# Two Helices Against a Spirochaetota Nicotinamidase

A helical tyrosine is the landmark of this site on nicotinamidase from Spirochaetota, offering a binder both an aromatic face to lean on and a hydroxyl for hydrogen bonding. Beside it lie a second tyrosine, a partly hydrophobic strand and a loop carrying an aspartate. All structures and outcomes here are computed, so a better or worse ranking reflects a prediction and not a measured affinity.

Target sequence: MVVKLDKAVLLVLDVQNDFCPGGKLEVKDGDIVVPVINGIVNRFSKVIATMDWHPKDHVSFASNHPGMKVFDSVDVNGVNQVLWPDHCVQGTKGADFHPGLDDKYFDIILRKGTDPLWDSYSAFYENDRKTATGLEYYLKGLGVSENYICGLATDYCVFYSAIDSVKTGFNTSLIIDATRGVDVPQGNVKKAVDDMKLAGVTIVRSQDLAA

Starting binder: SKIKEKAREIIEELEKIRDSLVKKFEEILKEIKKLEGGERFKYLEAVSEVKRKIFVSILKMKLALEEIIAL

Here is the predicted structure of the unmutated complex.
Amino acid sequence: MVVKLDKAVLLVLDVQNDFCPGGKLEVKDGDIVVPVINGIVNRFSKVIATMDWHPKDHVSFASNHPGMKVFDSVDVNGVNQVLWPDHCVQGTKGADFHPGLDDKYFDIILRKGTDPLWDSYSAFYENDRKTATGLEYYLKGLGVSENYICGLATDYCVFYSAIDSVKTGFNTSLIIDATRGVDVPQGNVKKAVDDMKLAGVTIVRSQDLAA
Amino acid sequence: SKIKEKAREIIEELEKIRDSLVKKFEEILKEIKKLEGGERFKYLEAVSEVKRKIFVSILKMKLALEEIIAL
Repeated sequence: MVVKLDKAVLLVLDVQNDFCPGGKLEVKDGDIVVPVINGIVNRFSKVIATMDWHPKDHVSFASNHPGMKVFDSVDVNGVNQVLWPDHCVQGTKGADFHPGLDDKYFDIILRKGTDPLWDSYSAFYENDRKTATGLEYYLKGLGVSENYICGLATDYCVFYSAIDSVKTGFNTSLIIDATRGVDVPQGNVKKAVDDMKLAGVTIVRSQDLAA
Repeated sequence: SKIKEKAREIIEELEKIRDSLVKKFEEILKEIKKLEGGERFKYLEAVSEVKRKIFVSILKMKLALEEIIAL
């Protein structure tokens, strides 16, 4: 597979301390994506890094819902909200990018989940599915036609970003060895990958881009 | 109709503005990339936030005009 990158972007989702080993919302082996991503960032004309950036009173935190537990769900204005541990709290070390991530290639840092009332999985839209981040419009202005997606977590932010990337008109690829997932409920990672394929997302490996 | 035709013309102008601003932000990015370490990251964060606000606003204006066209 030939990597052709004049109109291709790498989306690096949420490679932050709290999602890596030792973090507040640890994704198993989440830090393994770091060297894989670092090996490919120079192949893209643009690199966009997203980060969860939550206020302390964020709706996604189980601690803000008395009597509820992590992985419970609540209805937020008609939208199902999975509850998480407190994580990626604004200004904390947990919200910082993993220190091994090569940030000199970053062209955009997209902070998401900043409104206490809405969680934000997708790089393109808040979870209200109405509030755009503006990323689509900027990428269209750059003449971008292809998005390559990696980072954390496969079955949440990566999944929803990939689906929105397809829906907004980009050719979309998932770099499967550069993502790790929560897998809650069990099997959710497999389901997310299968659903991405059905939506038209191409599954690639980092070695395909290095060639 | 002439109303819809004029609305489409405004959308075309908004897209020219988008393209022009994208070029200007790319120029700013080139300058940011000359900086090192924490200073580079600080400007990249700040400019990324301004960029987000601007492009969300232009998109909202386009969507509002598309509602007129759909009448």

The landmark is the target's Tyr138, which both binder helices touch. Each variant is compared with the baseline, the best design up to that point.

## Lys33Glu

Lys33Glu ranks far worse than the starting design. Lys33, on the binder's first helix, forms a salt bridge with the target's Asp107. Reversing the charge probably turns attraction into repulsion, although the variant cannot be placed reliably enough to show this.

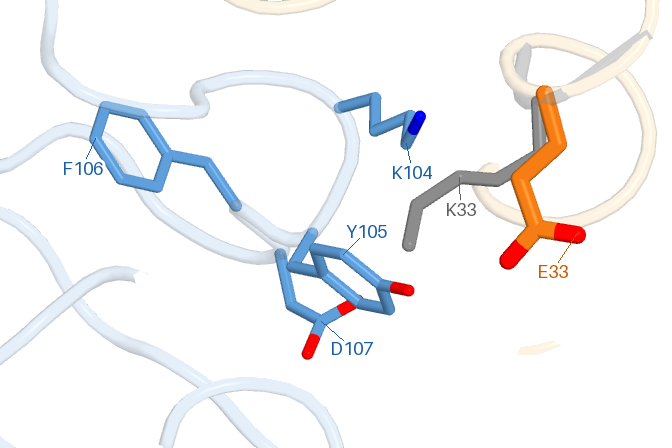
Lys33Glu is laid onto the earlier pose, with the old side chain gray, the new one orange and target residues Lys104 to Asp107 blue. Dashes in these pictures mark polar contacts in a single prediction; the text follows the consensus of the predictions, so the two can differ.

## Glu45Ile

On the second helix, Glu45Ile is predicted to boost binding and becomes the baseline. Glutamate pairs with the target's Arg111, whereas isoleucine rests against both Arg111 and Ile109. Nonpolar contact with this strand appears to be worth more than the salt bridge, even though binder residues Ser48 and Arg52 lose some packing.

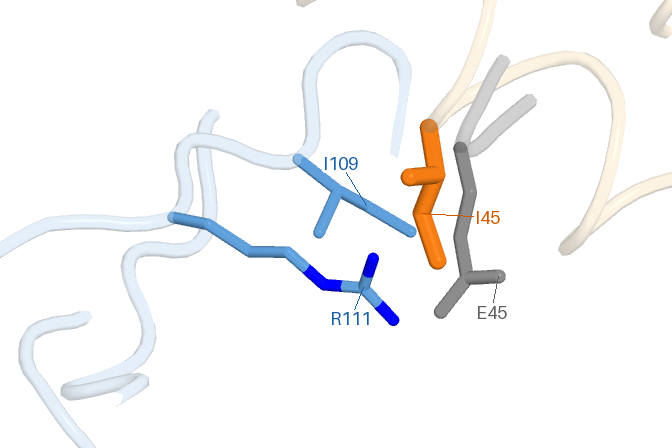
Glu45Ile is shown beside target Ile109 and Arg111.

## Leu29Phe

Leu29Phe, on the first helix, ranks worse. Both side chains touch the target's Asp107, but with the ring present the binder shifts. Its Arg40 gains a salt bridge to target Asp103, while its Glu15 and Arg18 lose contact with target Tyr137. The extra bulk may favor one end of the interface at the other's expense.

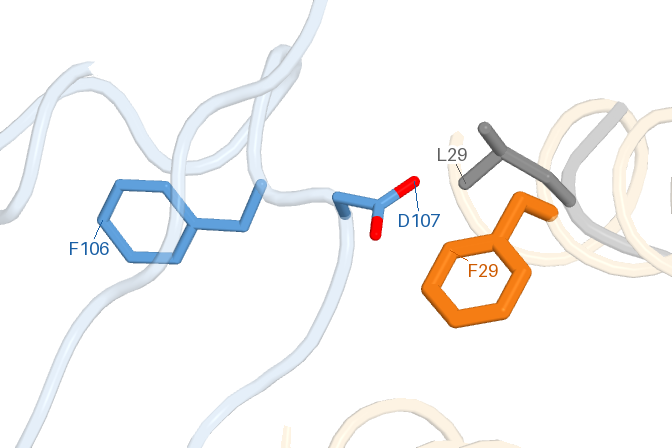
Leu29Phe appears near target Phe106 and Asp107, with the old binder laid onto the new pose.

## Phe25Leu and Arg40Leu

Together, Phe25Leu and Arg40Leu are expected to hurt binding badly. In the baseline, Phe25 on the first helix lies against target Tyr138, and Arg40 on the second hydrogen-bonds to the backbone of target Lys104. Neither leucine keeps a consistent contact, and the binder sits differently. Either mutation, or both, could be responsible.

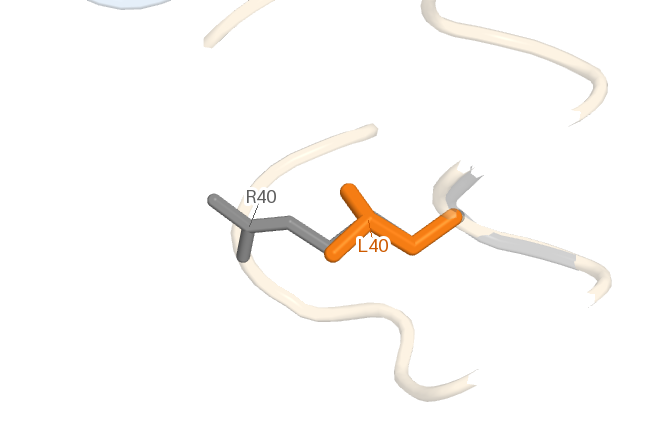
Arg40Leu is shown with the old binder laid onto the new pose and no target residue near enough to draw.

## Glu26Asp

Glu26Asp is predicted to diminish binding. From the first helix, glutamate forms a salt bridge with target Lys46, hydrogen-bonds to Tyr138 and touches Leu142. Aspartate, one methylene shorter, keeps only the salt bridge, and the binder's Phe25 also leaves Tyr138. Charge without reach seems insufficient here.

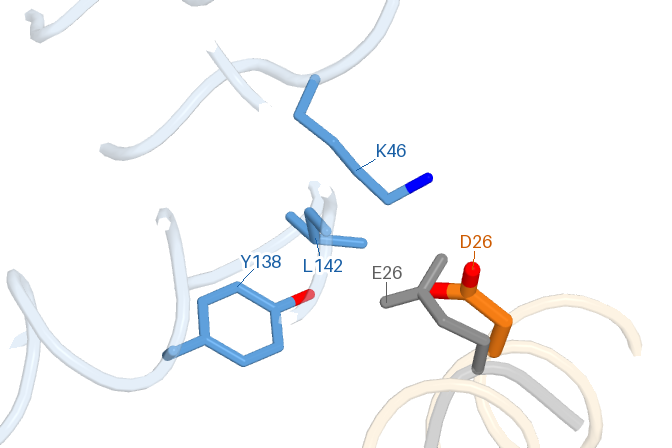
Glu26Asp is shown with target Lys46, Tyr138 and Leu142.

## Phe41Asn

The second-helix mutation Phe41Asn ranks better and is carried forward. Phenylalanine touches target Phe97 and Ile109; asparagine retains Ile109 and adds a hydrogen bond to Asp103. The binder's neighboring Arg40 moves its backbone hydrogen bond from target Lys104 to Asp103 and forms a salt bridge there too. This polar network may explain the gain.

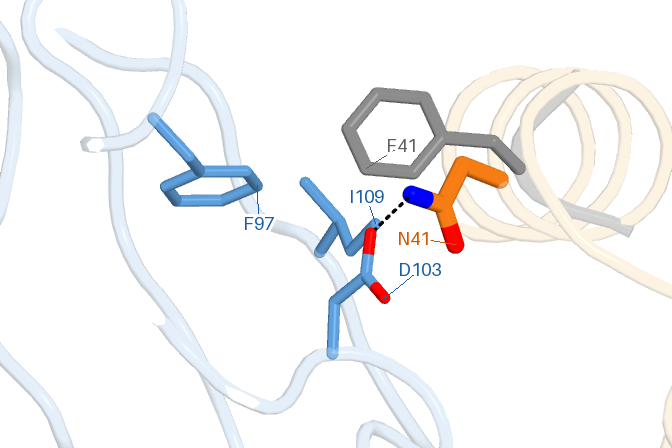
Phe41Asn appears among target Phe97, Asp103 and Ile109.

## Val22Leu

With Val22Leu on the first helix, the design ranks worse. Leucine meets the same target residues as valine: Tyr138, Gly141 and Leu142. However, the binder's Phe25 and Glu26 lose their hold on Tyr138, and Glu26 also leaves Leu142, suggesting that the larger side chain crowds its neighbors.

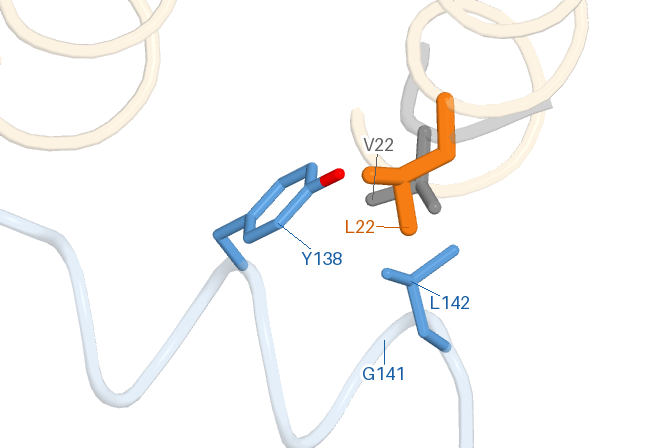
Val22Leu is shown against target Tyr138, Gly141 and Leu142.

## Glu26Phe

Glu26Phe is predicted to diminish binding sharply. The ring touches target Lys46 but cannot replace glutamate's salt bridge to it or the hydrogen bond to Tyr138. Taken with the aspartate variant, this suggests that the position needs both a carboxylate and the length to deliver it.

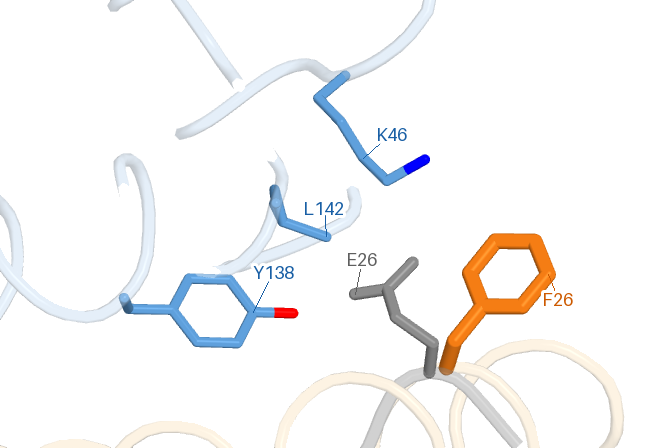
Glu26Phe is drawn with target Lys46, Tyr138 and Leu142.

## Phe55Arg

Phe55Arg ranks far worse. In the baseline, this second-helix phenylalanine nestles against target Tyr137 and Tyr138. The variant yields no dependable binding arrangement, so its contacts are unknown, but burying a charge at this aromatic surface is plausibly costly.

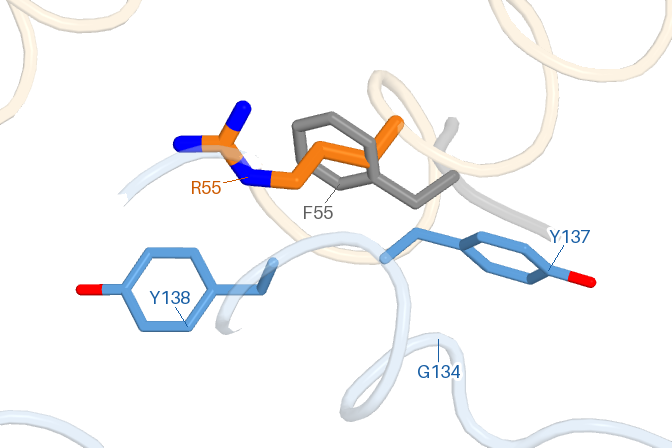
Phe55Arg is shown near target Gly134, Tyr137 and Tyr138.

## Arg52Gln and Phe55Met

Arg52Gln and Phe55Met, both on the second helix, are together expected to help binding, and both enter the baseline. Arg52 forms a salt bridge with target Glu126 and a hydrogen bond to the Arg111 backbone; glutamine instead touches Leu110 and bonds to the Thr133 backbone. Methionine, flexible and still nonpolar, keeps phenylalanine's contacts with both target tyrosines and also reaches Gly134. The binder's Arg18 gains a hydrogen bond to the backbone of target Tyr137. Neither mutation is tested alone, so the credit belongs to the pair.

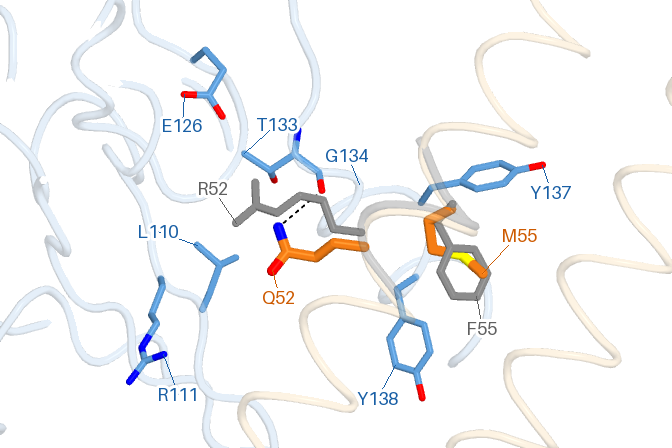
Arg52Gln and Phe55Met are shown with target Leu110, Arg111, Glu126, Thr133, Gly134, Tyr137 and Tyr138.

## Arg40Val and Leu44Met

The second-helix pair Arg40Val and Leu44Met ranks worse. Valine loses arginine's hydrogen bond to the target's Asp103 backbone and its contact with Lys104. Methionine keeps leucine's contacts with target Asp107 and Ile109 but not Phe106, and the binder's Asn41 slips off Ile109. These losses may add up, but their shares cannot be separated.

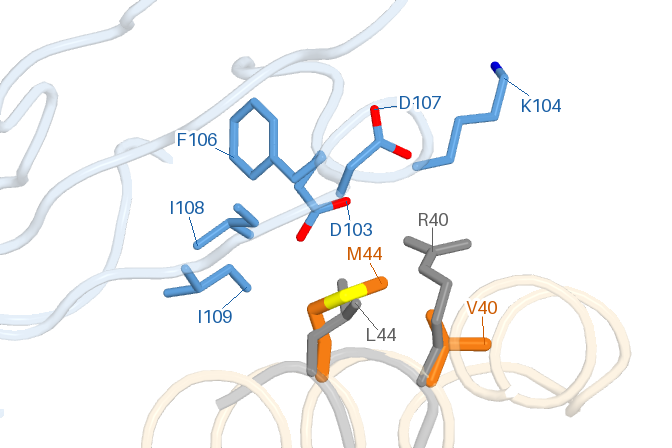
Arg40Val and Leu44Met appear beside target Asp103, Lys104 and Phe106 to Ile109.

## Arg18Val

Arg18Val, on the first helix, is expected to hurt binding severely. Arginine lies along target Tyr137 and Gly141 and hydrogen-bonds to the Tyr137 backbone. Valine only touches Tyr137, and farther away the binder's Lys33 loses its bond to the target's Phe106 backbone. Arginine's length and ability to donate hydrogen bonds probably both matter.

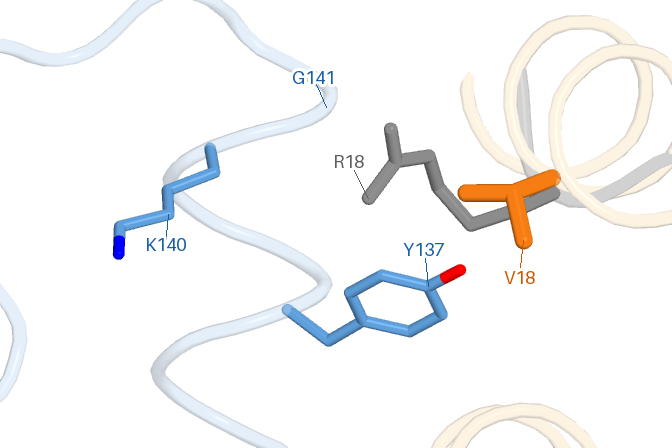
Arg18Val is shown with target Tyr137, Lys140 and Gly141.

## Asn41Phe

The reversion Asn41Phe leaves the ranking essentially unchanged, and asparagine stays. The ring trades the hydrogen bond to target Asp103 for contact with Phe97, while still touching Ile109. Asparagine's earlier advantage may therefore depend on the surrounding sequence; the contacts do not explain why it fades.

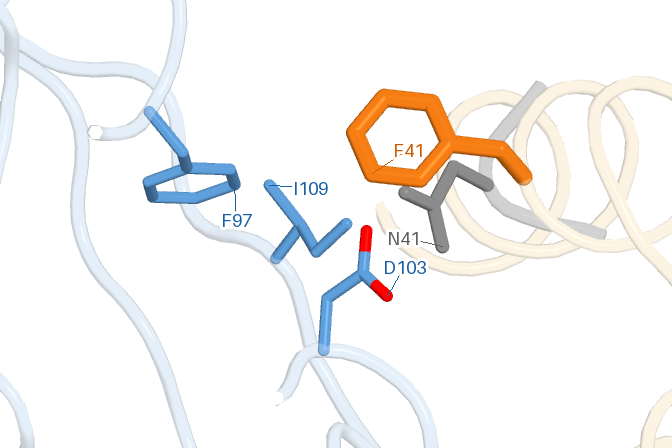
Asn41Phe is drawn among target Phe97, Asp103 and Ile109.

## Leu29Trp

Leu29Trp ranks far worse. Tryptophan keeps leucine's contact with target Asp107, reaches Lys46 and hydrogen-bonds to the Phe106 backbone. Yet the binder's Glu15 loses its packing against target Tyr137, and Arg18 its hydrogen bond there. As with phenylalanine, bulk at this position seems to disturb distant contacts along the first helix.

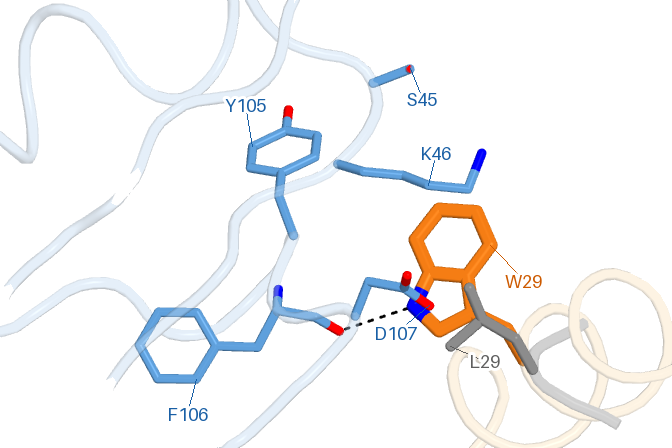
Leu29Trp appears near target Lys46, Phe106 and Asp107.

## Phe25Tyr and Leu44Tyr

Combining Phe25Tyr with Leu44Tyr is predicted to diminish binding greatly. In the baseline, Phe25 meets target Tyr138, and Leu44 fits against target Phe106, Asp107 and Ile109. The variant has no trustworthy placement. A buried hydroxyl or an oversized ring could be the cause, but neither mutation is isolated.

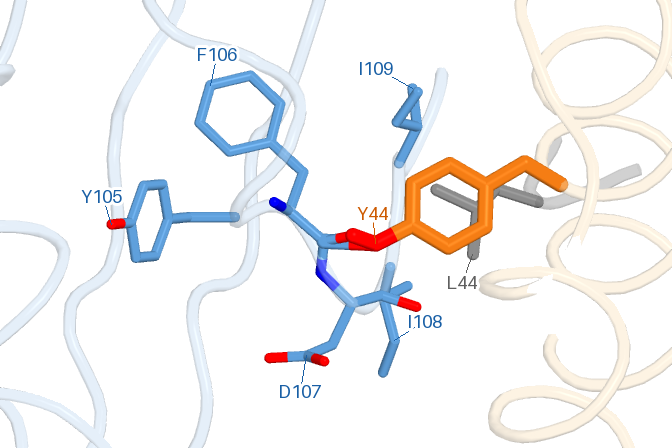
Leu44Tyr is shown alongside target Tyr105 to Ile109.

## Leu29Phe on the current baseline

Leu29Phe now ranks far worse. Leucine rests against target Asp107, whereas the phenylalanine variant cannot be positioned with confidence. Every aromatic replacement tried here lowers the ranking, which suggests limited room beside the target's loop.

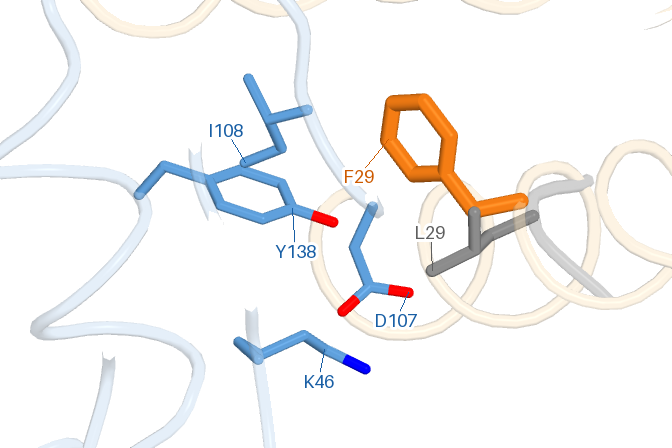
Leu29Phe is laid onto the earlier design's pose near target Lys46, Asp107, Ile108 and Tyr138.

## What the target asks of a binder

The best design carries Phe41Asn, Glu45Ile, Arg52Gln and Phe55Met. It ranks far better than the start, and its interface is predicted with confidence.

Final binder: SKIKEKAREIIEELEKIRDSLVKKFEEILKEIKKLEGGERNKYLIAVSEVKQKIMVSILKMKLALEEIIAL

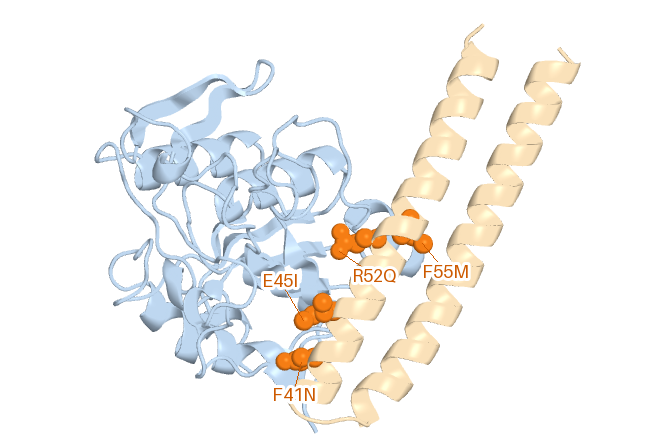
The whole final complex shows the target in pale blue, the binder in pale orange and side chains that differ from the start as orange spheres.

Around the target's Tyr137 and Tyr138, the predictions favor nonpolar packing bordered by long polar side chains. The binder supplies this with a compact Val22, Phe25 and an uncharged, hydrophobic residue at 55, while Arg18 reaches the target backbone and Glu26 links target Lys46 to Tyr138. Met55 is favored in partnership with Gln52.

Along the target's loop and strand, the predictions favor a positive binder residue at 33 opposite Asp107, leucine at 29, and isoleucine at 45 against Ile109 and Arg111. The binder's Arg40 and Leu44, like Phe25, look worth keeping, though the evidence comes only from paired mutations. Position 41 accepts asparagine or phenylalanine in the final sequence.

The predictions disfavor reversing the charge at binder position 33, placing arginine at 55, shortening 18 or 26, removing the carboxylate at 26, and enlarging 22 or 29. Extra local contacts are a poor guide when the same mutation loosens the first helix's hold on the target's tyrosines.